The starting design is an 84-residue helical minibinder set against an esterase from Acidobacteriota. All effects on binding described here, like the structures behind them, are computed predictions and not laboratory measurements.

Target sequence: MIDPLSREAGYTYVVVYWIACRAGLCAVSHLYRRFQGAVFRNARLLRVWGPPGYDNAENGEHRFPVLYLNDGQNLFQAETSYTGVEWQMDETADRLIREGKISPLIVVGIDHGGKDRMKEYVPYRSFSPAILRPQGRRYPEFLMDEVMPFVARKYRVAAGTENVALGGSSLGGLIALYTAMARPGMIGRLLIESPSLFMSSRQLLREARGFKQWPQRVYMAMGTRESGRPDRDQSFVNDVLRLAQNMKESGLGEDRLRVNIAEGAAHSEAEWAKRLPDAMEFLFRP

Starting design: MKRRRRRRRKRLRKIIKKFKKELLKELNAYPNLTALDVQELAAKPILEAFAPDGEISPEEDEMIADFIYELYLQYRKNQQEKRQ

This is the structural model for those sequences.
């Protein structure tokens, strides 16, 4: 929902080109960018949110860091989320920026590829669950060689690794972690919710054992009730703790790594939304 | 080679059709399955029947993925109706 009076009161709205139609005559009230590159053969929406003050005249030369989030359809509106629940990303970021708790940033939600989501978000062959022809090894190319340049051409994006954040939940968290490992030094901050580390017989965890070039700040979280099977739930927590230990051993102290094991929390957008203020403050405080 | 691929595709369609009702019934017995849960539960019987060696073509993989995605969407719809 975008209101011109909200802009005039200093409120920055999400600006995305969805189609040629505008202002409720031809399309929904929120406009998103249709994006199709060469790496994946599907089209998807990029959902762009700008911080308060983005359109102010005194900020016309200012460039902002960007948080890229997988499953962009879940971030801003309940009606576009598969579960009917969303992250409240725009509300949370707006409040924290206005309160001075985080620096202003742009958020880019990258919608998943629909039926292709699992193949795009899984980097290694998996037999349980079966993902026999994964395509996630190409996701870093998709993000860094196609999506990021497109966003930099359309919006005032700050240069430098410290201004690039990537995140996601579940498989979206898995592929975010993979991407940081596959392109070391290119991601400055990670926001990881409930990552599916069990995929591919925990191959990502094995690859992480020797990896040392973790981003400047990493937030990871896992609920203790995510599957409803106590043995599986414990193993999910153990996977995150093992990865966190690898990061600590490579040199990440408490100023760079935050791990939130959320007692009683399920695998859901509602739980990720609840934790979002903590994650954002850790990753983006001035 | 084309003849073998066409026979395999036809066989896969039959397997998918055979399992659809049974899989959906099994899935509907669970209240809070994620998409990954549905993938785990649905992919195994199909692959055991069609390609127990795990060797599938990109086209066959796409057919299985399309089916499981549709199954998940139907599961979601059925769960929403139960809440009413």
């Amino acid at each position: 929902m975008i209101d011109p009076l909200s802009r005039e009161a200093g409120y920055t709205y999400v600006v995305v080109y969805w189609i040629a139609c505008r202002a409720g005559l031809c399309a929904v009230s929120h406009l998103y960018r249709r994006f199709q590159g060469a790496v994946f053969r599907n089209a998807r929406l990029l959902r762009v949110w700008g911080p308060p003050g983005y359109d102010n005249a005194e900020n016309g030369e200012h460039r902002f860091p960007v948080l890229y989030l997988n499953d962009g359809q879940n971030l801003f509106q309940a009606e576009t989320s598969y579960t009917g629940v969303e992250w409240q990303m725009d509300e949370t970021a707006d409040r924290l920026i206005r309160e001075g708790k985080i620096s202003p940033l742009i958020v880019v939600g990258i919608d998943h590829g629909g039926k292709d989501r699992m193949k795009e978000y899984v980097p290694y062959r998996s037999f349980s669950p079966a993902i026999l022809r994964p395509q996630g090894r190409r996701y870093p190319e998709f993000l860094m060689d196609e999506v990021m340049p497109f966003v930099a051409r359309k919006y005032r994006v700050a240069a430098g690794t410290e201004n690039v954040a990537l995140g996601g939940s579940s498989l979206g968290g898995l592929i975010a972690l993979y991407t940081a490992m596959a392109r070391p030094g290119m991601i400055g901050r990670l926001l990881i919710e409930s990552p599916s580390l069990f995929m591919s017989s925990r191959q990502l965890l094995r690859e992480a054992r020797g990896f040392k070039q973790w981003p400047q700040r990493v937030y990871m979280a896992m609920g203790t009730r995510e599957s409803g099977r106590p043995d599986r739930d414990q193993s999910f927590v153990n996977d995150v703790l093992r990865l966190a230990q690898n990061m600590k051993e490579s040199g990440l102290g408490e100023d760079r790594l935050r791990v939130n094991i959320a007692e009683g929390a399920a695998h859901s957008e509602a739980e990720w939304a609840k934790r979002l203020p903590d994650a954002m403050e850790f990753l983006f405080r001035p | 080679m084309k003849r073998r691929r066409r026979r395999r595709r036809k066989r896969l369609r039959k397997i998918i059709k055979k399992f659809k009702k049974e899989l959906l019934k099994e899935l509907n017995a669970y209240p809070n399955l994620t998409a990954l849960d549905v993938q785990e539960l649905a992919a195994k019987p199909i692959l055991e029947a069609f390609a127990p060696d795990g060797e599938i073509s990109p086209e066959e993989d796409e057919m299985i993925a399309d089916f499981i995605y549709e199954l998940y969407l139907q599961y979601r719809k059925n769960q929403q109706e139960k809440r009413q």

The binder meets the target with its second and third helices and the loop between them. On helix 2, Leu36 rests in a hydrophobic patch formed by target Met118, Leu171 and Phe198, while Gln39, Glu40 and Leu47 follow the target loop from Pro129 to Leu132. On helix 3, Asp61, Glu62 and Asp66 pair with target Lys115 or Lys119, and Tyr69 and Arg76 reach target Tyr82. Each candidate is made from the best design so far, called the template.

## Candidate 1: Gln39Tyr and Asp61Gln

With Gln39Tyr in helix 2 and Asp61Gln in helix 3, predicted affinity falls sharply. In the template, Gln39 lies against target Met118, Pro129 and Ile131 and hydrogen-bonds to the backbone of Ala130. Binder Asp61 forms a salt bridge with target Lys119. One swap adds bulk and the other removes a charge, but the candidate cannot be placed reliably on the target, and their effects cannot be separated here. The template is unchanged.

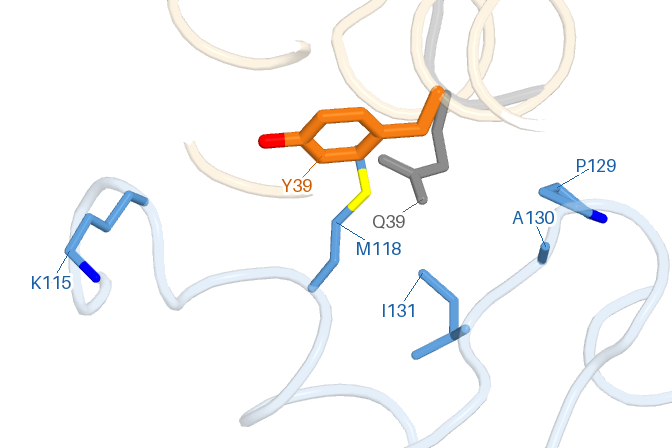
Gln39Tyr, overlaid on the template's pose, with the old side chain gray, the new one orange, and target Lys115, Met118, Pro129, Ala130 and Ile131 blue. Throughout, dashed lines are the polar contacts of just the one model drawn; some don't hold up in repeat predictions, and the text doesn't count them.

## Candidate 2: Gln39Tyr

Gln39Tyr alone is predicted to impair binding severely. Again no dependable binding arrangement emerges, so this swap is enough to disrupt the modelled complex. A rigid phenol ring may be too large for the space that glutamine occupies beside the target loop. Gln39 stays.

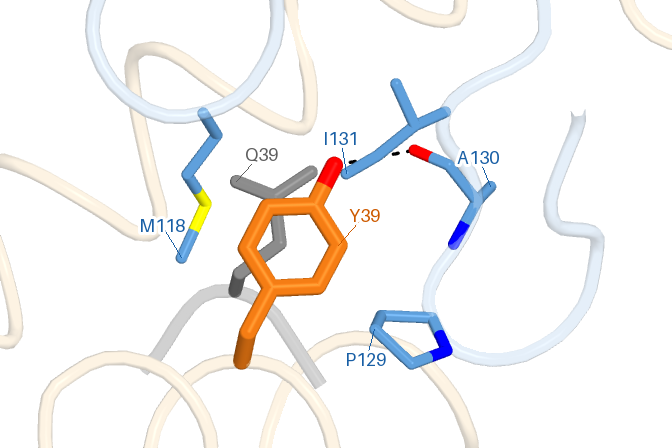
Gln39Tyr beside target Met118, Pro129, Ala130 and Ile131.

## Candidate 3: Ile56Phe and Tyr69Trp

Combining Ile56Phe in the connecting loop with Tyr69Trp in helix 3 gives a candidate that ranks far lower. The template's Ile56 touches target Leu132 and makes a backbone hydrogen bond to Arg133. Its Tyr69 hydrogen-bonds to target Tyr82 and lies over Gly114 and Lys115. Both replacements are larger and could crowd these sites, although the binder's position is too uncertain to show this. Neither is kept.

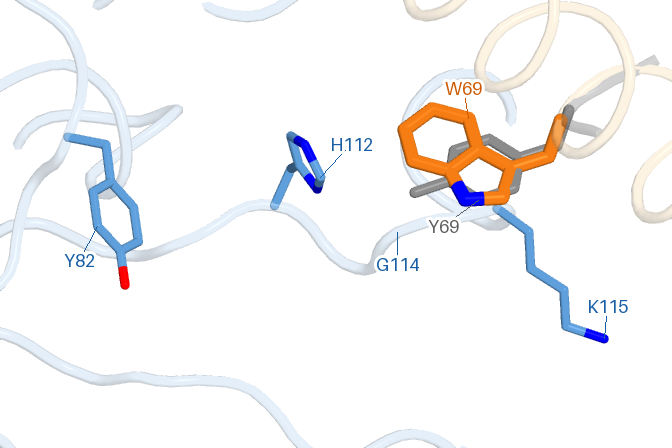
Tyr69Trp with target Tyr82, His112, Gly114 and Lys115.

## Candidate 4: Pro58Leu

When Pro58Leu is made in helix 3, predicted affinity decreases. Leucine touches target Arg133, as proline does, but its neighbours rearrange. Binder Asp61 and Glu62 lose their salt bridges to target Lys119 and Lys115, respectively. The aspartate now meets target Leu132 and the Arg133 backbone, and the glutamate rests against Lys119. These contacts apparently do not repay the lost charge pairs, and the swap is dropped.

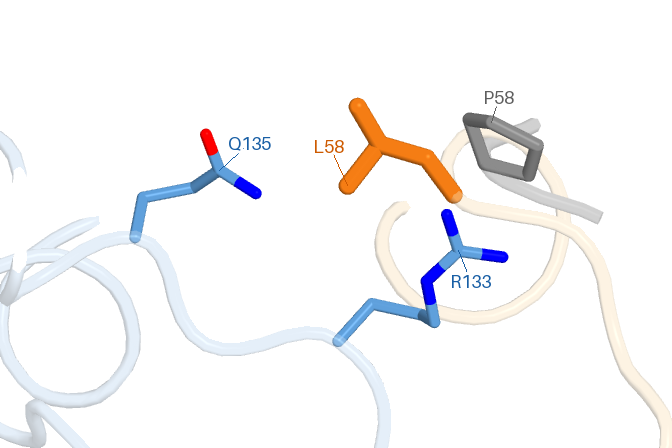
Pro58Leu near target Arg133 and Gln135.

## Candidate 5: Gln39Trp and Pro58Asp

The candidate carrying Gln39Trp and Pro58Asp is predicted to bind much more weakly. Trp39 keeps the contacts with target Met118, Ala130 and Ile131 but loses Pro129, while Asp58 forms a salt bridge with target Arg133. These modest changes do not explain so large a drop. Bulk at position 39 is a plausible cause, given the tyrosine result, but neither swap is tested alone. The template stands.

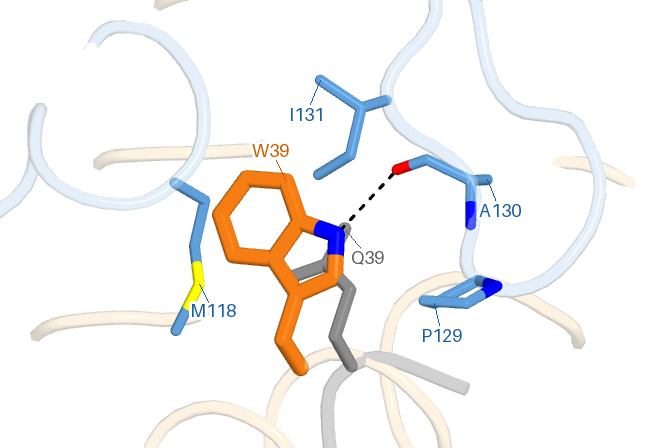
Gln39Trp among target Met118, Pro129, Ala130 and Ile131.

## Candidate 6: Leu36Thr and Glu40Gln

Leu36Thr and Glu40Gln, both in helix 2, are together predicted to impair binding greatly. The model finds no convincing placement for this binder. Threonine is smaller and more polar than leucine and would probably cover target Met118, Leu171 and Phe198 poorly. Removing the charge beside target Pro129 may also matter. Both swaps are discarded.

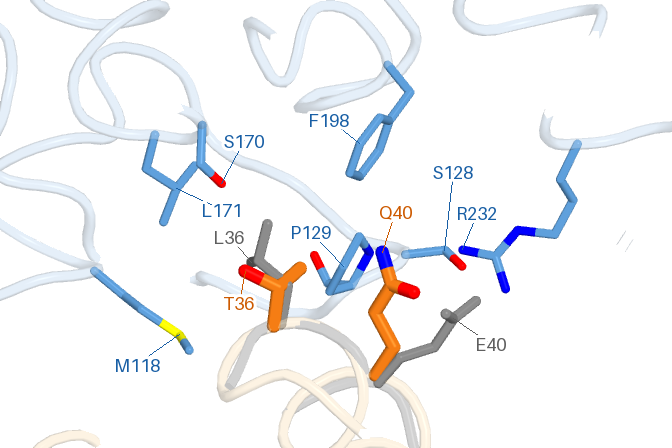
Leu36Thr and Glu40Gln, overlaid on the template's pose, with target residues including Met118, Ser128, Pro129, Leu171 and Phe198.

## Candidate 7: Glu55Gln and Tyr69His

With Glu55Gln in the loop and Tyr69His in helix 3, the design ranks lower. Glu55 only grazes target Arg125, and Gln55 has no lasting partner. His69 still meets target Lys115 but gives up Gly114 and the hydrogen bond to Tyr82. The shorter ring may be unable to span this site, though the loop swap could contribute too. Neither goes forward.

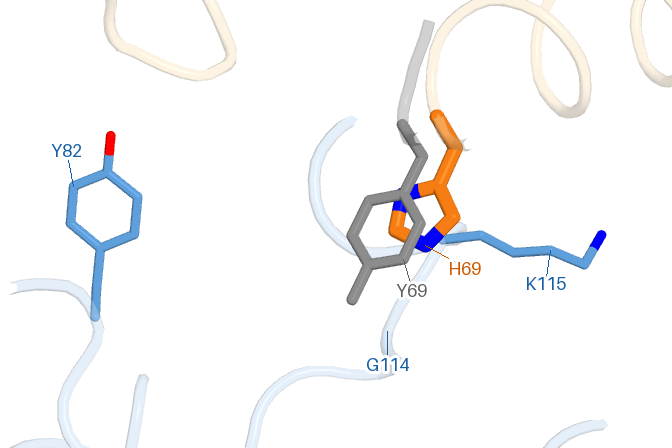
Tyr69His beside target Tyr82, Gly114 and Lys115.

## Candidate 8: Arg76Phe

Arg76Phe, in helix 3, is predicted to improve binding. Arginine lies against target Tyr82 and hydrogen-bonds to its backbone, whereas phenylalanine makes no persistent contact with the target in this model. The contacts therefore do not explain the gain, but they suggest that the hydrogen bond is dispensable. This candidate becomes the template.

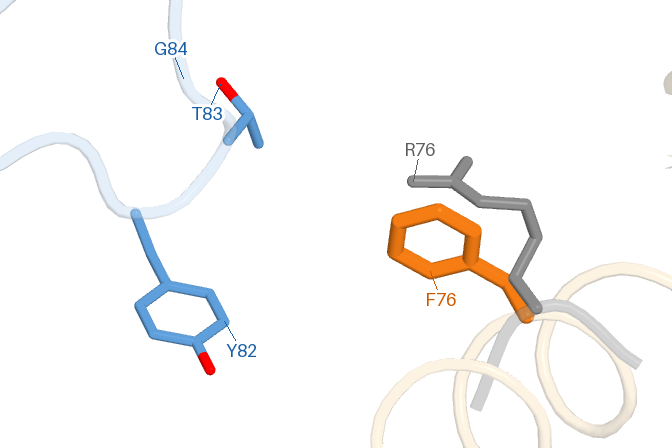
Arg76Phe near target Tyr82, Thr83 and Gly84.

## Candidate 9: Asp61Glu

Asp61Glu lengthens a helix 3 side chain by one methylene group, and predicted affinity falls steeply. Where Asp61 pairs with target Lys119, Glu61 pairs with Arg133 and hydrogen-bonds to the backbone of Leu132 and Arg133. Meanwhile, binder Leu47 and Ile56 lose touch with target Leu132, and binder Gly54 loses its backbone hydrogen bond to target Arg125. The longer acid seems to gain its new partners at the expense of the surrounding interface. The template keeps Asp61.

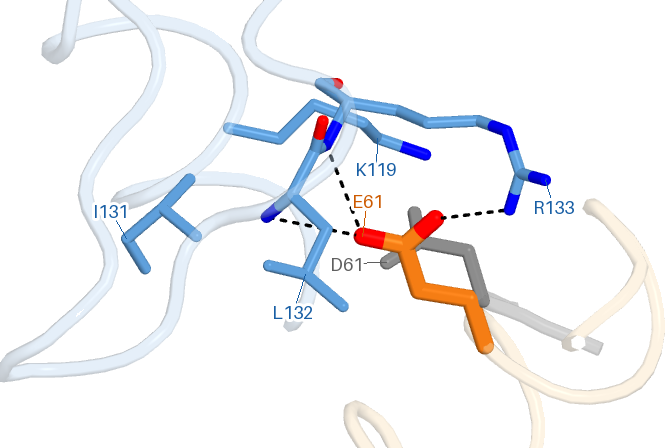
Asp61Glu with target Lys119, Ile131, Leu132 and Arg133.

## Candidate 10: Leu36Ile and Pro58Glu

After the swaps Leu36Ile and Pro58Glu, predicted affinity rises. Ile36 retains target Met118, Leu171 and Phe198 and also reaches Met199. Glu58 stays against target Arg133 and adds a salt bridge to Arg41, although binder Glu62 loses its bridge to target Lys115. Fuller coverage of the hydrophobic patch, the new charge pair, or both could account for the gain. Both swaps join Phe76 in the template.

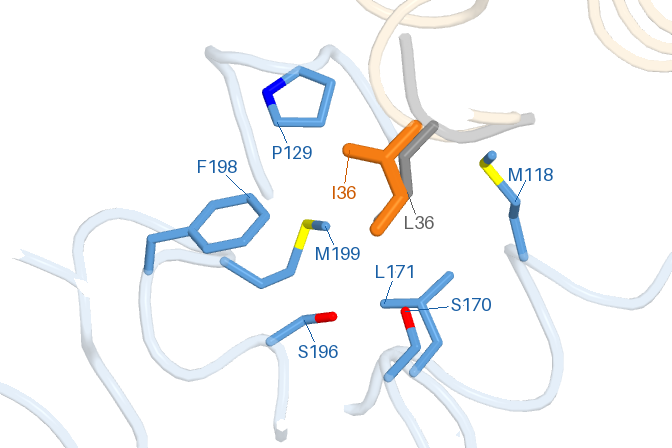
Leu36Ile among target residues including Met118, Leu171, Phe198 and Met199.

## Candidate 11: Asp66Glu and Tyr72Glu

A binder with Asp66Glu and Tyr72Glu in helix 3 is predicted to bind more tightly. Glu66 still touches target Lys115, though without the salt bridge, and Glu72 replaces tyrosine's packing against target Tyr82 with a hydrogen bond. Elsewhere, binder Thr34, Ala35 and Tyr69 gain contacts with target His267, Tyr82 and His112, respectively. Ile36 parts from target Met118, and Gln39 from target Pro129. The benefit may come from this broader resettling and cannot be assigned to either swap. Both enter the template.

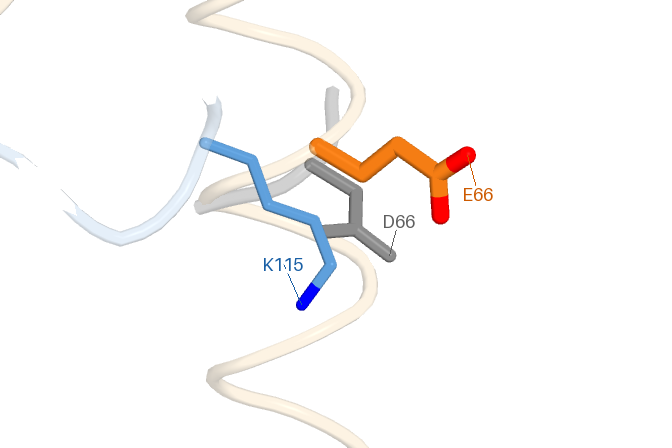
Asp66Glu beside target Lys115.

## Candidate 12: Gln39His

Gln39His leaves predicted affinity about the same. Histidine preserves glutamine's contacts with target Met118 and Ile131 and its hydrogen bond to the Ala130 backbone, while binder Tyr69 gains contact with target Tyr82. A compact polar ring appears to fit where larger rings fare poorly, although those were tried on an earlier template. Gln39 is retained.

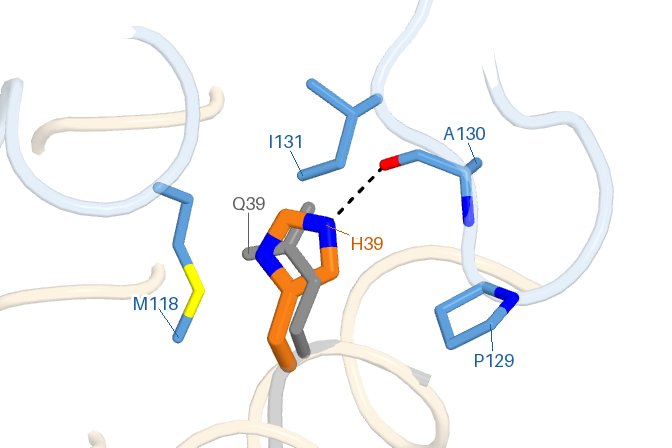
Gln39His with target Met118, Pro129, Ala130 and Ile131.

## Candidate 13: Lys21Glu and Gln39His

Pairing Lys21Glu with Gln39His yields a design that ranks roughly level with the template. Position 21, on helix 1, has no stable target partner with either charge, which may explain why the reversal is tolerated. His39 holds target Ala130 and Ile131 but not Met118. Binder Glu40 loses a hydrogen bond to target Ser128, and binder Tyr69 again meets target Tyr82. Neither swap is adopted.

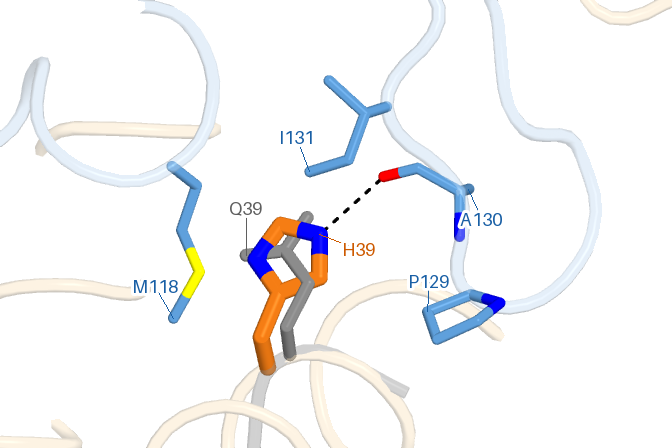
Gln39His in this candidate, beside target Met118, Pro129, Ala130 and Ile131.

## Candidate 14: Ala35Phe and Ile36Tyr

With Ala35Phe and Ile36Tyr in helix 2, predicted affinity decreases greatly. Position 35 exchanges target Tyr82 for Met118. Tyr36 keeps target Phe198 and hydrogen-bonds to Ser170 and Ser196, but loses Pro129, Leu171 and Met199. Binder Thr34 and Phe76 also separate from target His267 and Thr83, respectively. The added bulk probably shifts the binder, at a cost the new hydrogen bonds cannot offset. The template is unchanged.

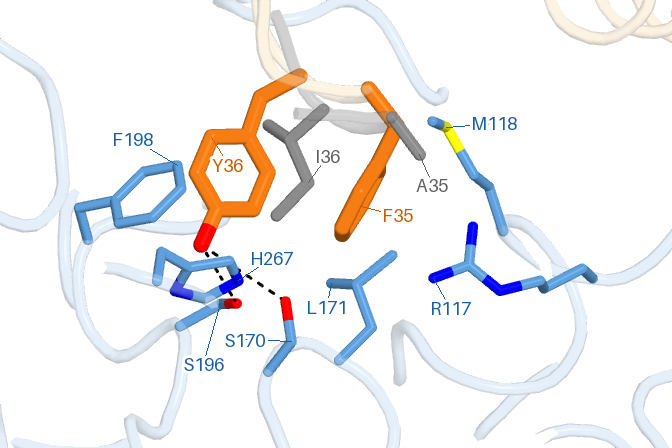
Ala35Phe and Ile36Tyr with target residues including Met118, Ser170, Leu171, Ser196 and Phe198.

## The resulting design

The best design is candidate 11, which carries Leu36Ile, Pro58Glu, Asp66Glu, Tyr72Glu and Arg76Phe. It ranks far higher than the start, and its interface is predicted with confidence.

Final design: MKRRRRRRRKRLRKIIKKFKKELLKELNAYPNLTAIDVQELAAKPILEAFAPDGEISEEEDEMIAEFIYELELQYFKNQQEKRQ

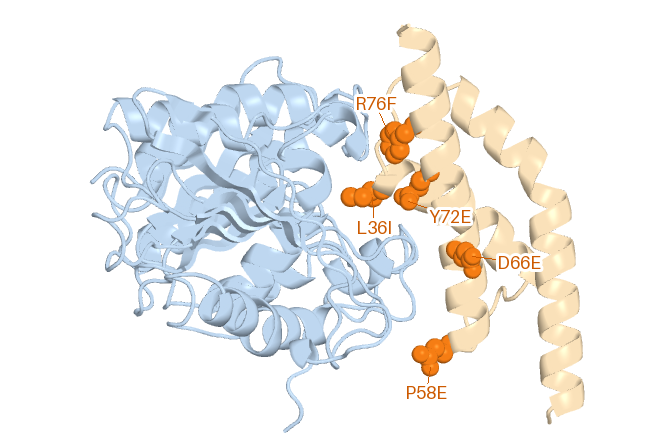
The whole final complex, with the target pale blue, the binder pale orange, and side chains that differ from the start as orange spheres.

On helix 2, the predictions favor a medium-sized aliphatic side chain at position 36, where isoleucine meets target Pro129, Leu171, Phe198 and Met199. Position 39 suits glutamine or histidine, either of which hydrogen-bonds to the target's Ala130 backbone. Hydrophobic Leu47 and Ile56 of the binder cover target Leu132.

On helix 3, the favored design presents acids to the target's basic residues: Glu58 and Glu62 to Arg41, the short Asp61 to Lys119, and Glu66 alongside Lys115. Binder Tyr69 spans target His112, Gly114 and Lys115, and Glu72 hydrogen-bonds to target Tyr82. Phenylalanine is preferred to arginine at position 76, and in the final model it rests against target Tyr82 and Thr83.

The predictions argue against tyrosine at binder position 39, leucine at 58 and glutamate at 61. Paired swaps also cast doubt, less directly, on large aromatics at 35, 36 and 56, threonine at 36, tryptophan at 39, and tryptophan or histidine at 69. Above all, they favor side chains that fit their own site without pulling neighbouring residues off theirs.